Side-chain replacements in an antibody Fv against the Ror Kringle domain

The target is the Kringle domain of the Drosophila melanogaster tyrosine-protein kinase transmembrane receptor Ror.

Target sequence: NCYWEDGSTYRGVANVSASGKPCLRWSWLMKEISDFPELIGQNYCRNPGSVENSPWCFVDSSRERIIELCDIPKC

Starting Fv, numbered sequentially along each chain: VH: EVQLVESGGGLVQPGGSLRLSCAASGFTYNYFTDNWVRQAPGKGLEWVGQIGIKSQSYTTHYAESVKGRFTISRDDSKNSLYLQMNSLKTEDTAVYYCARIDTVNLRNIYWGQGTTVTVSS VL: DIVMTQTPLSLSVTPGQPASISCKSSQSLSFFGLNLYLNWVLQKPGQSPQRLIYEASNRDSGVPDRFSGSGSGTDFTLKISRVEAEDVGVYYCMQRIKKLTFGQGTKLEIK

Folding the sequences together gives this model.
Amino acid sequence: NCYWEDGSTYRGVANVSASGKPCLRWSWLMKEISDFPELIGQNYCRNPGSVENSPWCFVDSSRERIIELCDIPKC
Amino acid sequence: EVQLVESGGGLVQPGGSLRLSCAASGFTYNYFTDNWVRQAPGKGLEWVGQIGIKSQSYTTHYAESVKGRFTISRDDSKNSLYLQMNSLKTEDTAVYYCARIDTVNLRNIYWGQGTTVTVSS
Amino acid sequence: DIVMTQTPLSLSVTPGQPASISCKSSQSLSFFGLNLYLNWVLQKPGQSPQRLIYEASNRDSGVPDRFSGSGSGTDFTLKISRVEAEDVGVYYCMQRIKKLTFGQGTKLEIK
């Protein structure tokens, strides 16, 4: 359960953020999820678009939806 | 309450070395991607490099202009970030800022007050 | 690498008049229809940079509502509806996909 490079190829099942919050479903925040099959039907930590240096997810924090990194070790 | 304080700046000759420190206080956790940013006199802001968190194996990335000469490190037990600068050039003259990006709220960025490095004969 | 291009680089404004600053990125900064990675930063004379706008259009705490950000994709704009003397400084657009990349800066002066 580790990620390579920037985690854009990570396909594990971790679904908790670095602060311990549950990841939100990607479909709640995305309109064109079919372009990202790795995100369909789940809330797993991912790095779609390679926009971060490691896997991340959306979480709820104090009535806001924000991004957090996931605490997944690099391989 | 939270504070970032850079130190270690000064006057150094071309080819010399200098080590900058950034001391963090008032933070209750250590989930930050730490960055160095510099600003040459009369110029804009320029990213120098970054170091990741423990789970990212403290992986570093550098601007091409400093790659091979500068090394970023951190000591989480001392809440400190470091920039080792070797083979300094006159174009490295700048105010150096540390900046922390909160990995548990990625829109939060905290800036230090800067330390001045002058590379001159 | 992503390049950030600001226009204008210098702006001289009569107090009370509007100001507008453009920022173009070499790659889209919109993701899933969201502008997560574009910030505007102000550096007042003699001070450290401070964030004004995050996620392209959201004002940071304490930022007056005369500041507004807009845009998506590769084109972003910062507007000040009525410039005040305290607004002088250098404005930077900044992207944060993996690393921080700044535009050249726009120096705002009062004339």
């Amino acid at each position: 359960n580790c990620y390579w490079e920037d985690g854009s190829t990570y396909r594990g099942v971790a679904n908790v953020s670095a602060s311990g919050k549950p990841c939100l479903r990607w479909s709640w925040l995305m309109k064109e999820i079919s372009d990202f099959p790795e995100l369909i039907g789940q809330n797993y930590c991912r790095n779609p678009g390679s926009v971060e240096n490691s896997p991340w997810c959306f979480v709820d924090s104090s009535r806001e939806r924000i991004i957090e990194l996931c605490d997944i070790p690099k391989c | 309450e939270v504070q970032l304080v850079e130190s270690g700046g000064g006057l150094v000759q071309p080819g010399g070395s200098l080590r900058l420190s950034c001391a963090a206080s008032g933070f209750t956790y250590n989930y930050f991607t730490d960055n160095w940013v510099r600003q040459a006199p009369g110029k804009g802001l320029e990213w120098v490099g970054q170091i990741g968190i423990k789970s990212q194996s403290y992986t570093t990335h550098y601007a091409e202009s400093v790659k091979g000469r500068f090394t970023i490190s951190r000591d989480d037990s001392k809440n400190s970030l470091y920039l080792q600068m070797n083979s300094l050039k006159t174009e490295d003259t700048a105010v150096y800022y540390c900046a922390r990006i909160d990995t548990v709220n990625l829109r939060n960025i905290y800036w230090g007050q800067g330390t001045t490095v002058t590379v001159s004969s | 690498d992503i390049v950030m291009t600001q226009t204008p680089l210098s702006l001289s404004v009569t107090p009370g008049q509007p100001a507008s600053i453009s920022c173009k990125s070499s790659q889209s900064l919109s993701f899933f229809g969201l502008n997560l990675y574009l910030n505007w930063v102000l550096q007042k004379p003699g001070q450290s940079p401070q964030r004004l706008i995050y996620e392209a259009s959201n004002r940071d705490s304490g930022v007056p509502d005369r500041f507004s950000g807009s845009g998506s994709g590769t084109d972003f704009t910062l507007k000040i509806s009525r410039v005040e003397a305290e607004d002088v400084g250098v404005y930077y657009c900044m992207q944060r996909i993996k690393k921080l990349t700044f535009g050249q800066g726009t120096k705002l002066e009062i004339k």

All structures and outcomes here are computed, not measured, with each effect judged by comparing predicted interfaces.

The first candidate combines heavy-chain Y29N, G52L and T103V with light-chain Y37F, and is predicted to bind more tightly. Heavy-chain Leu52 reaches target Asn53, which glycine did not, while Val103 keeps threonine's packing and backbone hydrogen bond with target Leu69. Heavy-chain position 29 makes no lasting contact. Light-chain Phe37 stays against target Val51 but, lacking a hydroxyl, loses Glu52. Heavy-chain Tyr31 gains a hydrogen bond to target Asp71. The added contacts may explain the gain, though no single replacement can be credited. This candidate becomes the parent.

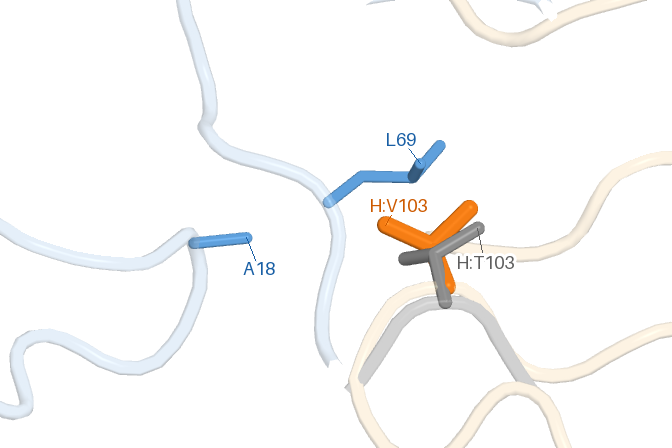
Heavy-chain T103V beside target Ala18 and Leu69, with the old side chain gray, the new one orange and target residues blue. Throughout, dashed lines are the polar contacts of just the one model drawn; the text counts only contacts that most of the models share.

Heavy-chain V103L with light-chain F31I and F37Y is predicted to be neutral. Heavy-chain Leu103 holds target Leu69 as valine did. Light-chain Ile31 trades target Trp56 for Phe36, and the restored tyrosine regains its hydrogen bond to target Glu52. Heavy-chain hydrogen bonds to target Asn53 and Lys74 disappear, so gains and losses may cancel. The parent is kept.

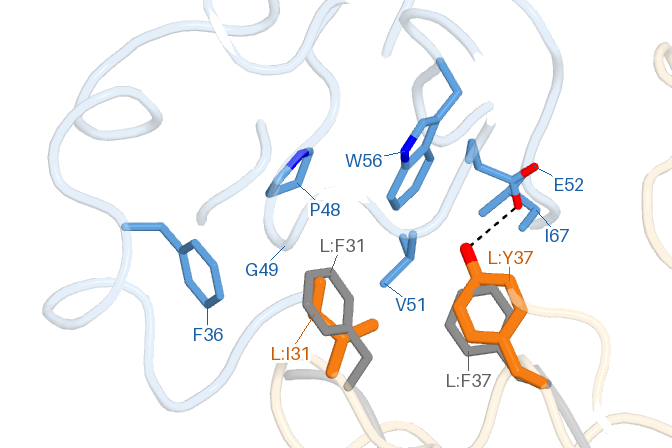
Light-chain F31I and F37Y among target Phe36, Pro48, Val51, Glu52 and Trp56.

With heavy-chain V103Q and light-chain I97Q, computed binding stays about level, and neither is retained. The glutamines lie against target Leu69 and Val51 respectively, just as the branched residues did. Their methylene groups probably supply enough nonpolar surface for these contacts.

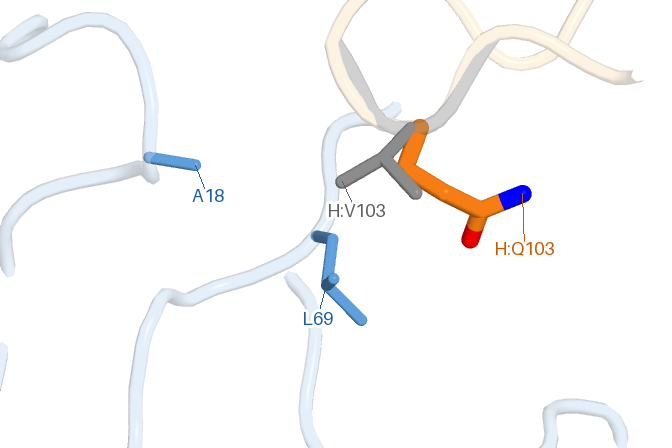
Heavy-chain V103Q next to target Ala18 and Leu69.

The next candidate carries heavy-chain L52G and V103L with light-chain F31I, and the modelled interaction is essentially unchanged. Heavy-chain Gly52 gives up target Asn53, light-chain Ile31 keeps only target Val51, and heavy-chain Leu103 preserves the contacts with target Leu69. Neither the lost leucine nor the lost aromatic ring appears indispensable in this combination. The parent stands.

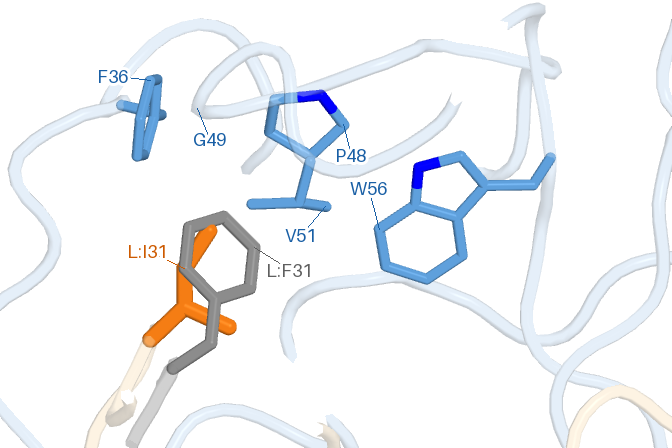
Light-chain F31I with target Phe36, Pro48, Val51 and Trp56.

Heavy-chain V103I and L106Y make the Fv less likely to bind, by the model, and are dropped. Ile103 behaves like valine. Leu106 had rested on target Ile67, Glu68 and Leu69, with a backbone hydrogen bond to Ile67; the tyrosine instead meets target Glu64 and Ile66, and heavy-chain Arg107 loses its salt bridge to Glu64. The larger ring plausibly pulls the third heavy-chain binding loop out of its pairing with this target strand.

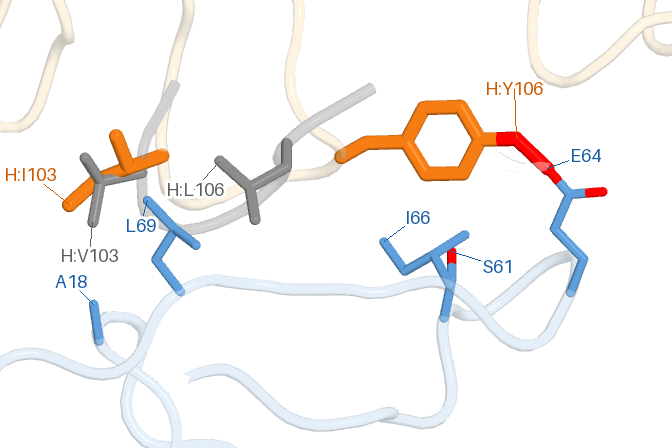
Heavy-chain L106Y and V103I near target Glu64, Ile66 and Leu69, with the old binder laid onto the new pose.

When heavy-chain V104N joins light-chain F31E and F32V, computed binding goes down sharply. The two phenylalanines had covered a nonpolar target patch of Met30, Phe36, Pro48, Val51 and Trp56. Light-chain Glu31 only grazes it and Val32 covers just part, as might be expected of a charged group and a short side chain. Heavy-chain Asn104 hydrogen-bonds to the backbone of target Ser19 but loses Ala18 and Glu68. The backbone bond to target Ile67 also goes. The parent remains.

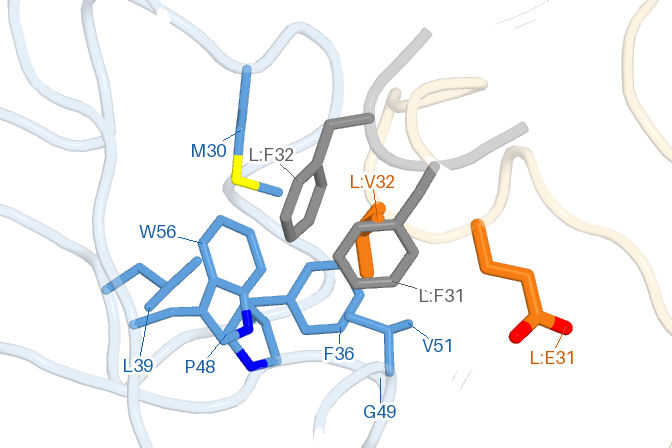
Light-chain F31E and F32V facing target Met30, Phe36, Pro48, Val51 and Trp56.

A candidate with heavy-chain Q56S and V104W and light-chain F31Y and F32I is predicted to bind more weakly, and is set aside. Heavy-chain Ser56 bonds to target Tyr3 in place of Ser54, and heavy-chain Trp104 misses target Glu68. Light-chain Tyr31 retains only target Val51, while light-chain Ile32 exchanges target Phe36 for Trp56. The salt bridge to target Glu64 is lost too, so the cost may be spread over several sites.

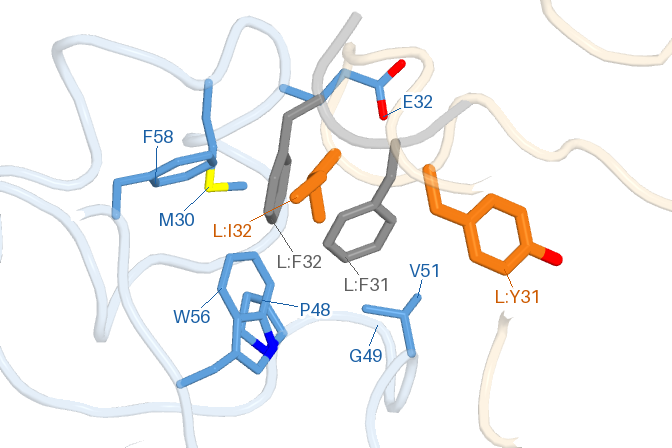
Light-chain F31Y and F32I beside target Met30, Pro48, Val51 and Trp56.

With heavy-chain V104Y and light-chain L38F and D60Y, the modelled interaction gets slightly stronger. Heavy-chain Tyr104 meets target Ala18, Ser19 and Glu68 as valine did, perhaps covering them more fully. Neither light-chain position touches the target steadily, before or after, but light-chain Phe32 gains a backbone hydrogen bond with target Lys31, so an indirect effect on loop shape is possible. All three replacements pass into the new parent.

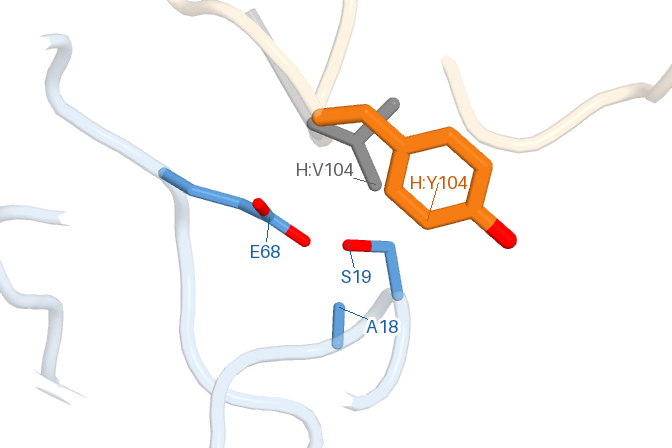
Heavy-chain V104Y with target Ala18, Ser19 and Glu68.

The combination of heavy-chain Y31G, V103T and Y104L is predicted to be deleterious. Thr103 and Leu104 keep their predecessors' contacts, but Gly31 cannot make tyrosine's hydrogen bond to target Asp71, and heavy-chain Ser55 loses its bond there as well. Packing on target Lys74 and Glu68 also thins. These losses may matter jointly, although the contacts single out no cause. The parent is unchanged.

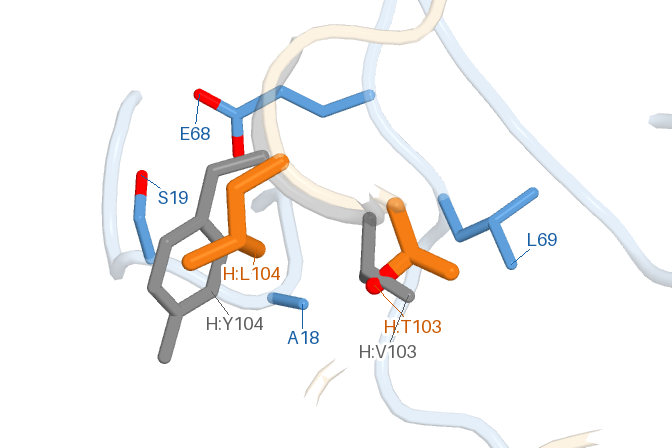
Heavy-chain Y104L and V103T alongside target Ala18, Ser19, Glu68 and Leu69.

Heavy-chain Q56F and N105R with light-chain K98Y leave the Fv far less likely to bind, by the model, and are discarded. The candidate cannot be placed reliably, so its contacts are unknown. In the parent, light-chain Lys98 forms a salt bridge with target Asp6 and backbone hydrogen bonds to Val51 and Asn53. Heavy-chain Gln56 hydrogen-bonds to target Ser54, and heavy-chain Asn105 touches target Ile66. Tyrosine lacks lysine's charge and phenylalanine lacks glutamine's amide, which suggests that lost polar pairing contributes.

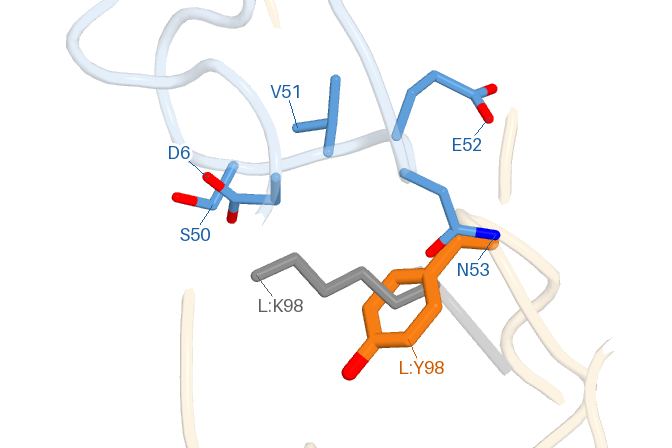
Light-chain K98Y near target Asp6, Ser50, Val51, Glu52 and Asn53.

For heavy-chain V103Q and Y104V with light-chain F32L, computed binding goes down, and the parent is kept. Both heavy-chain positions retain their partners. Light-chain Leu32, however, shifts toward target Trp26, Leu29 and Glu32, keeping Phe36 but leaving Met30, Pro48, Val51, Trp56 and the backbone bond with Lys31. A flat ring seems to span this patch better than a branched side chain, though the other replacements may share the cost.

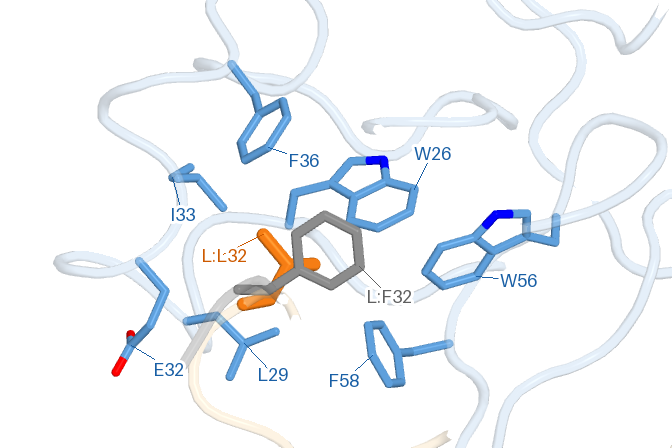
Light-chain F32L among target Trp26, Leu29, Glu32, Phe36 and Trp56.

Heavy-chain T33Q and I101V together are predicted to be beneficial. Thr33 had no stable partner, whereas the longer Gln33 hydrogen-bonds to target Asn53, taking over from heavy-chain Gln50. Position 101 makes no steady contact with either side chain. A better-placed amide is a reasonable explanation, but an internal effect of Val101 cannot be excluded. This candidate becomes the parent.

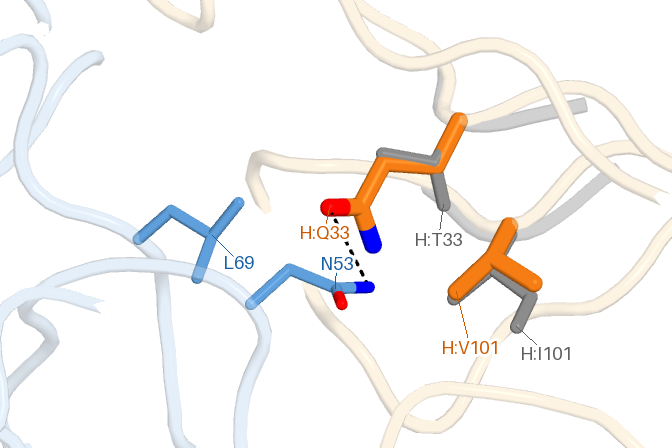
Heavy-chain T33Q and I101V with target Asn53 and Leu69.

A candidate bearing heavy-chain Y104H and light-chain L34F is about as likely to bind as the parent, by the model, and is not adopted. Histidine keeps all of tyrosine's partners. Light-chain Phe34 adds target Leu29 to the existing contact with Phe58, but the nearby backbone bond to target Lys31 is lost, possibly offsetting the gain.

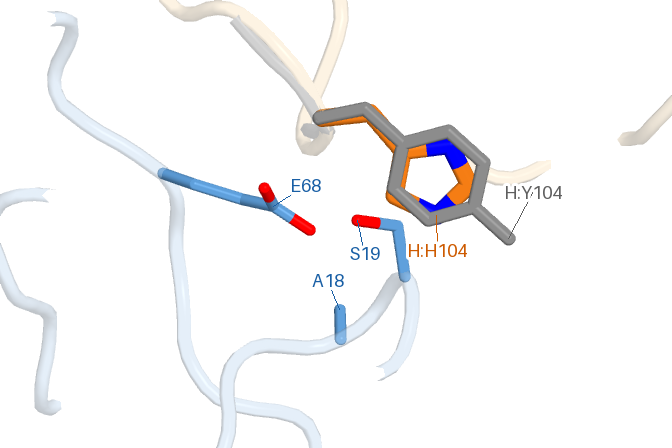
Heavy-chain Y104H beside target Ala18, Ser19 and Glu68.

Heavy-chain Y31G, S57G and V103S with light-chain Y60D are predicted to be neutral, and the parent stays. Heavy-chain Tyr31 only brushes target Asp71 in this parent, which may be why glycine is now tolerated, even though heavy-chain Ser55 again loses its bond to that aspartate. Heavy-chain Gly57 largely releases target Lys74, while even the small Ser103 preserves the contacts with target Leu69. Light-chain position 60 still has no lasting contact.

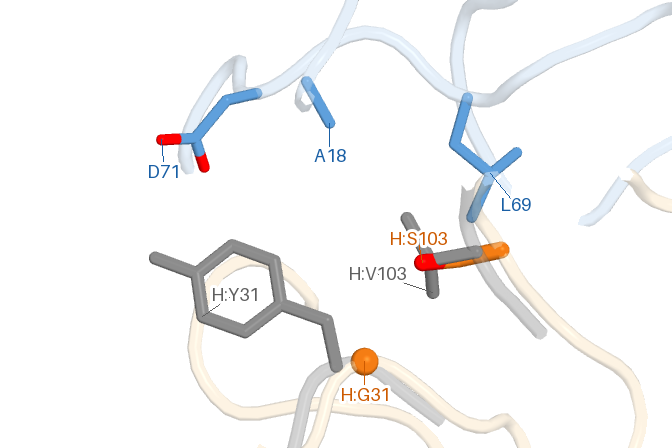
Heavy-chain V103S and Y31G near target Ala18, Leu69 and Asp71.

The best design overall carries heavy-chain Y29N, T33Q, G52L, I101V, T103V and V104Y with light-chain Y37F, L38F and D60Y. It is predicted to bind far more tightly than the starting Fv, and its interface is modelled with confidence.

Final sequence: VH: EVQLVESGGGLVQPGGSLRLSCAASGFTNNYFQDNWVRQAPGKGLEWVGQILIKSQSYTTHYAESVKGRFTISRDDSKNSLYLQMNSLKTEDTAVYYCARVDVYNLRNIYWGQGTTVTVSS VL: DIVMTQTPLSLSVTPGQPASISCKSSQSLSFFGLNLFFNWVLQKPGQSPQRLIYEASNRYSGVPDRFSGSGSGTDFTLKISRVEAEDVGVYYCMQRIKKLTFGQGTKLEIK

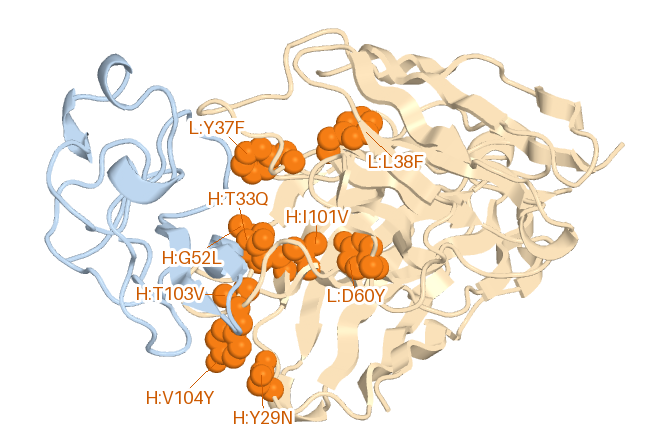
The whole final complex, with the target pale blue, the binder pale orange and side chains that differ from the start as orange spheres.

The predictions favor a binder that pairs its backbone with target Leu69 and Ile67 through heavy-chain positions 103 and 106. Position 103 accepts varied side chains, whereas 106 appears to prefer leucine to tyrosine, with heavy-chain Arg107 bridging to target Glu64. Heavy-chain position 104 suits a residue such as tyrosine or histidine that meets target Ala18, Ser19 and Glu68 together; asparagine and tryptophan do not.

On the nonpolar target patch around Phe36, Pro48 and Trp56, the predictions favor phenylalanine at light-chain position 32, with phenylalanine or isoleucine at 31. Among polar contacts, they favor light-chain Lys98 opposite target Asp6, and heavy-chain Gln33 and Gln56 opposite target Asn53 and Ser54. They argue against an acid at light-chain 31, an aliphatic residue at light-chain 32, and aromatic rings in place of light-chain Lys98 or heavy-chain Gln56. Each of these preferences is inferred from replacements made in combination.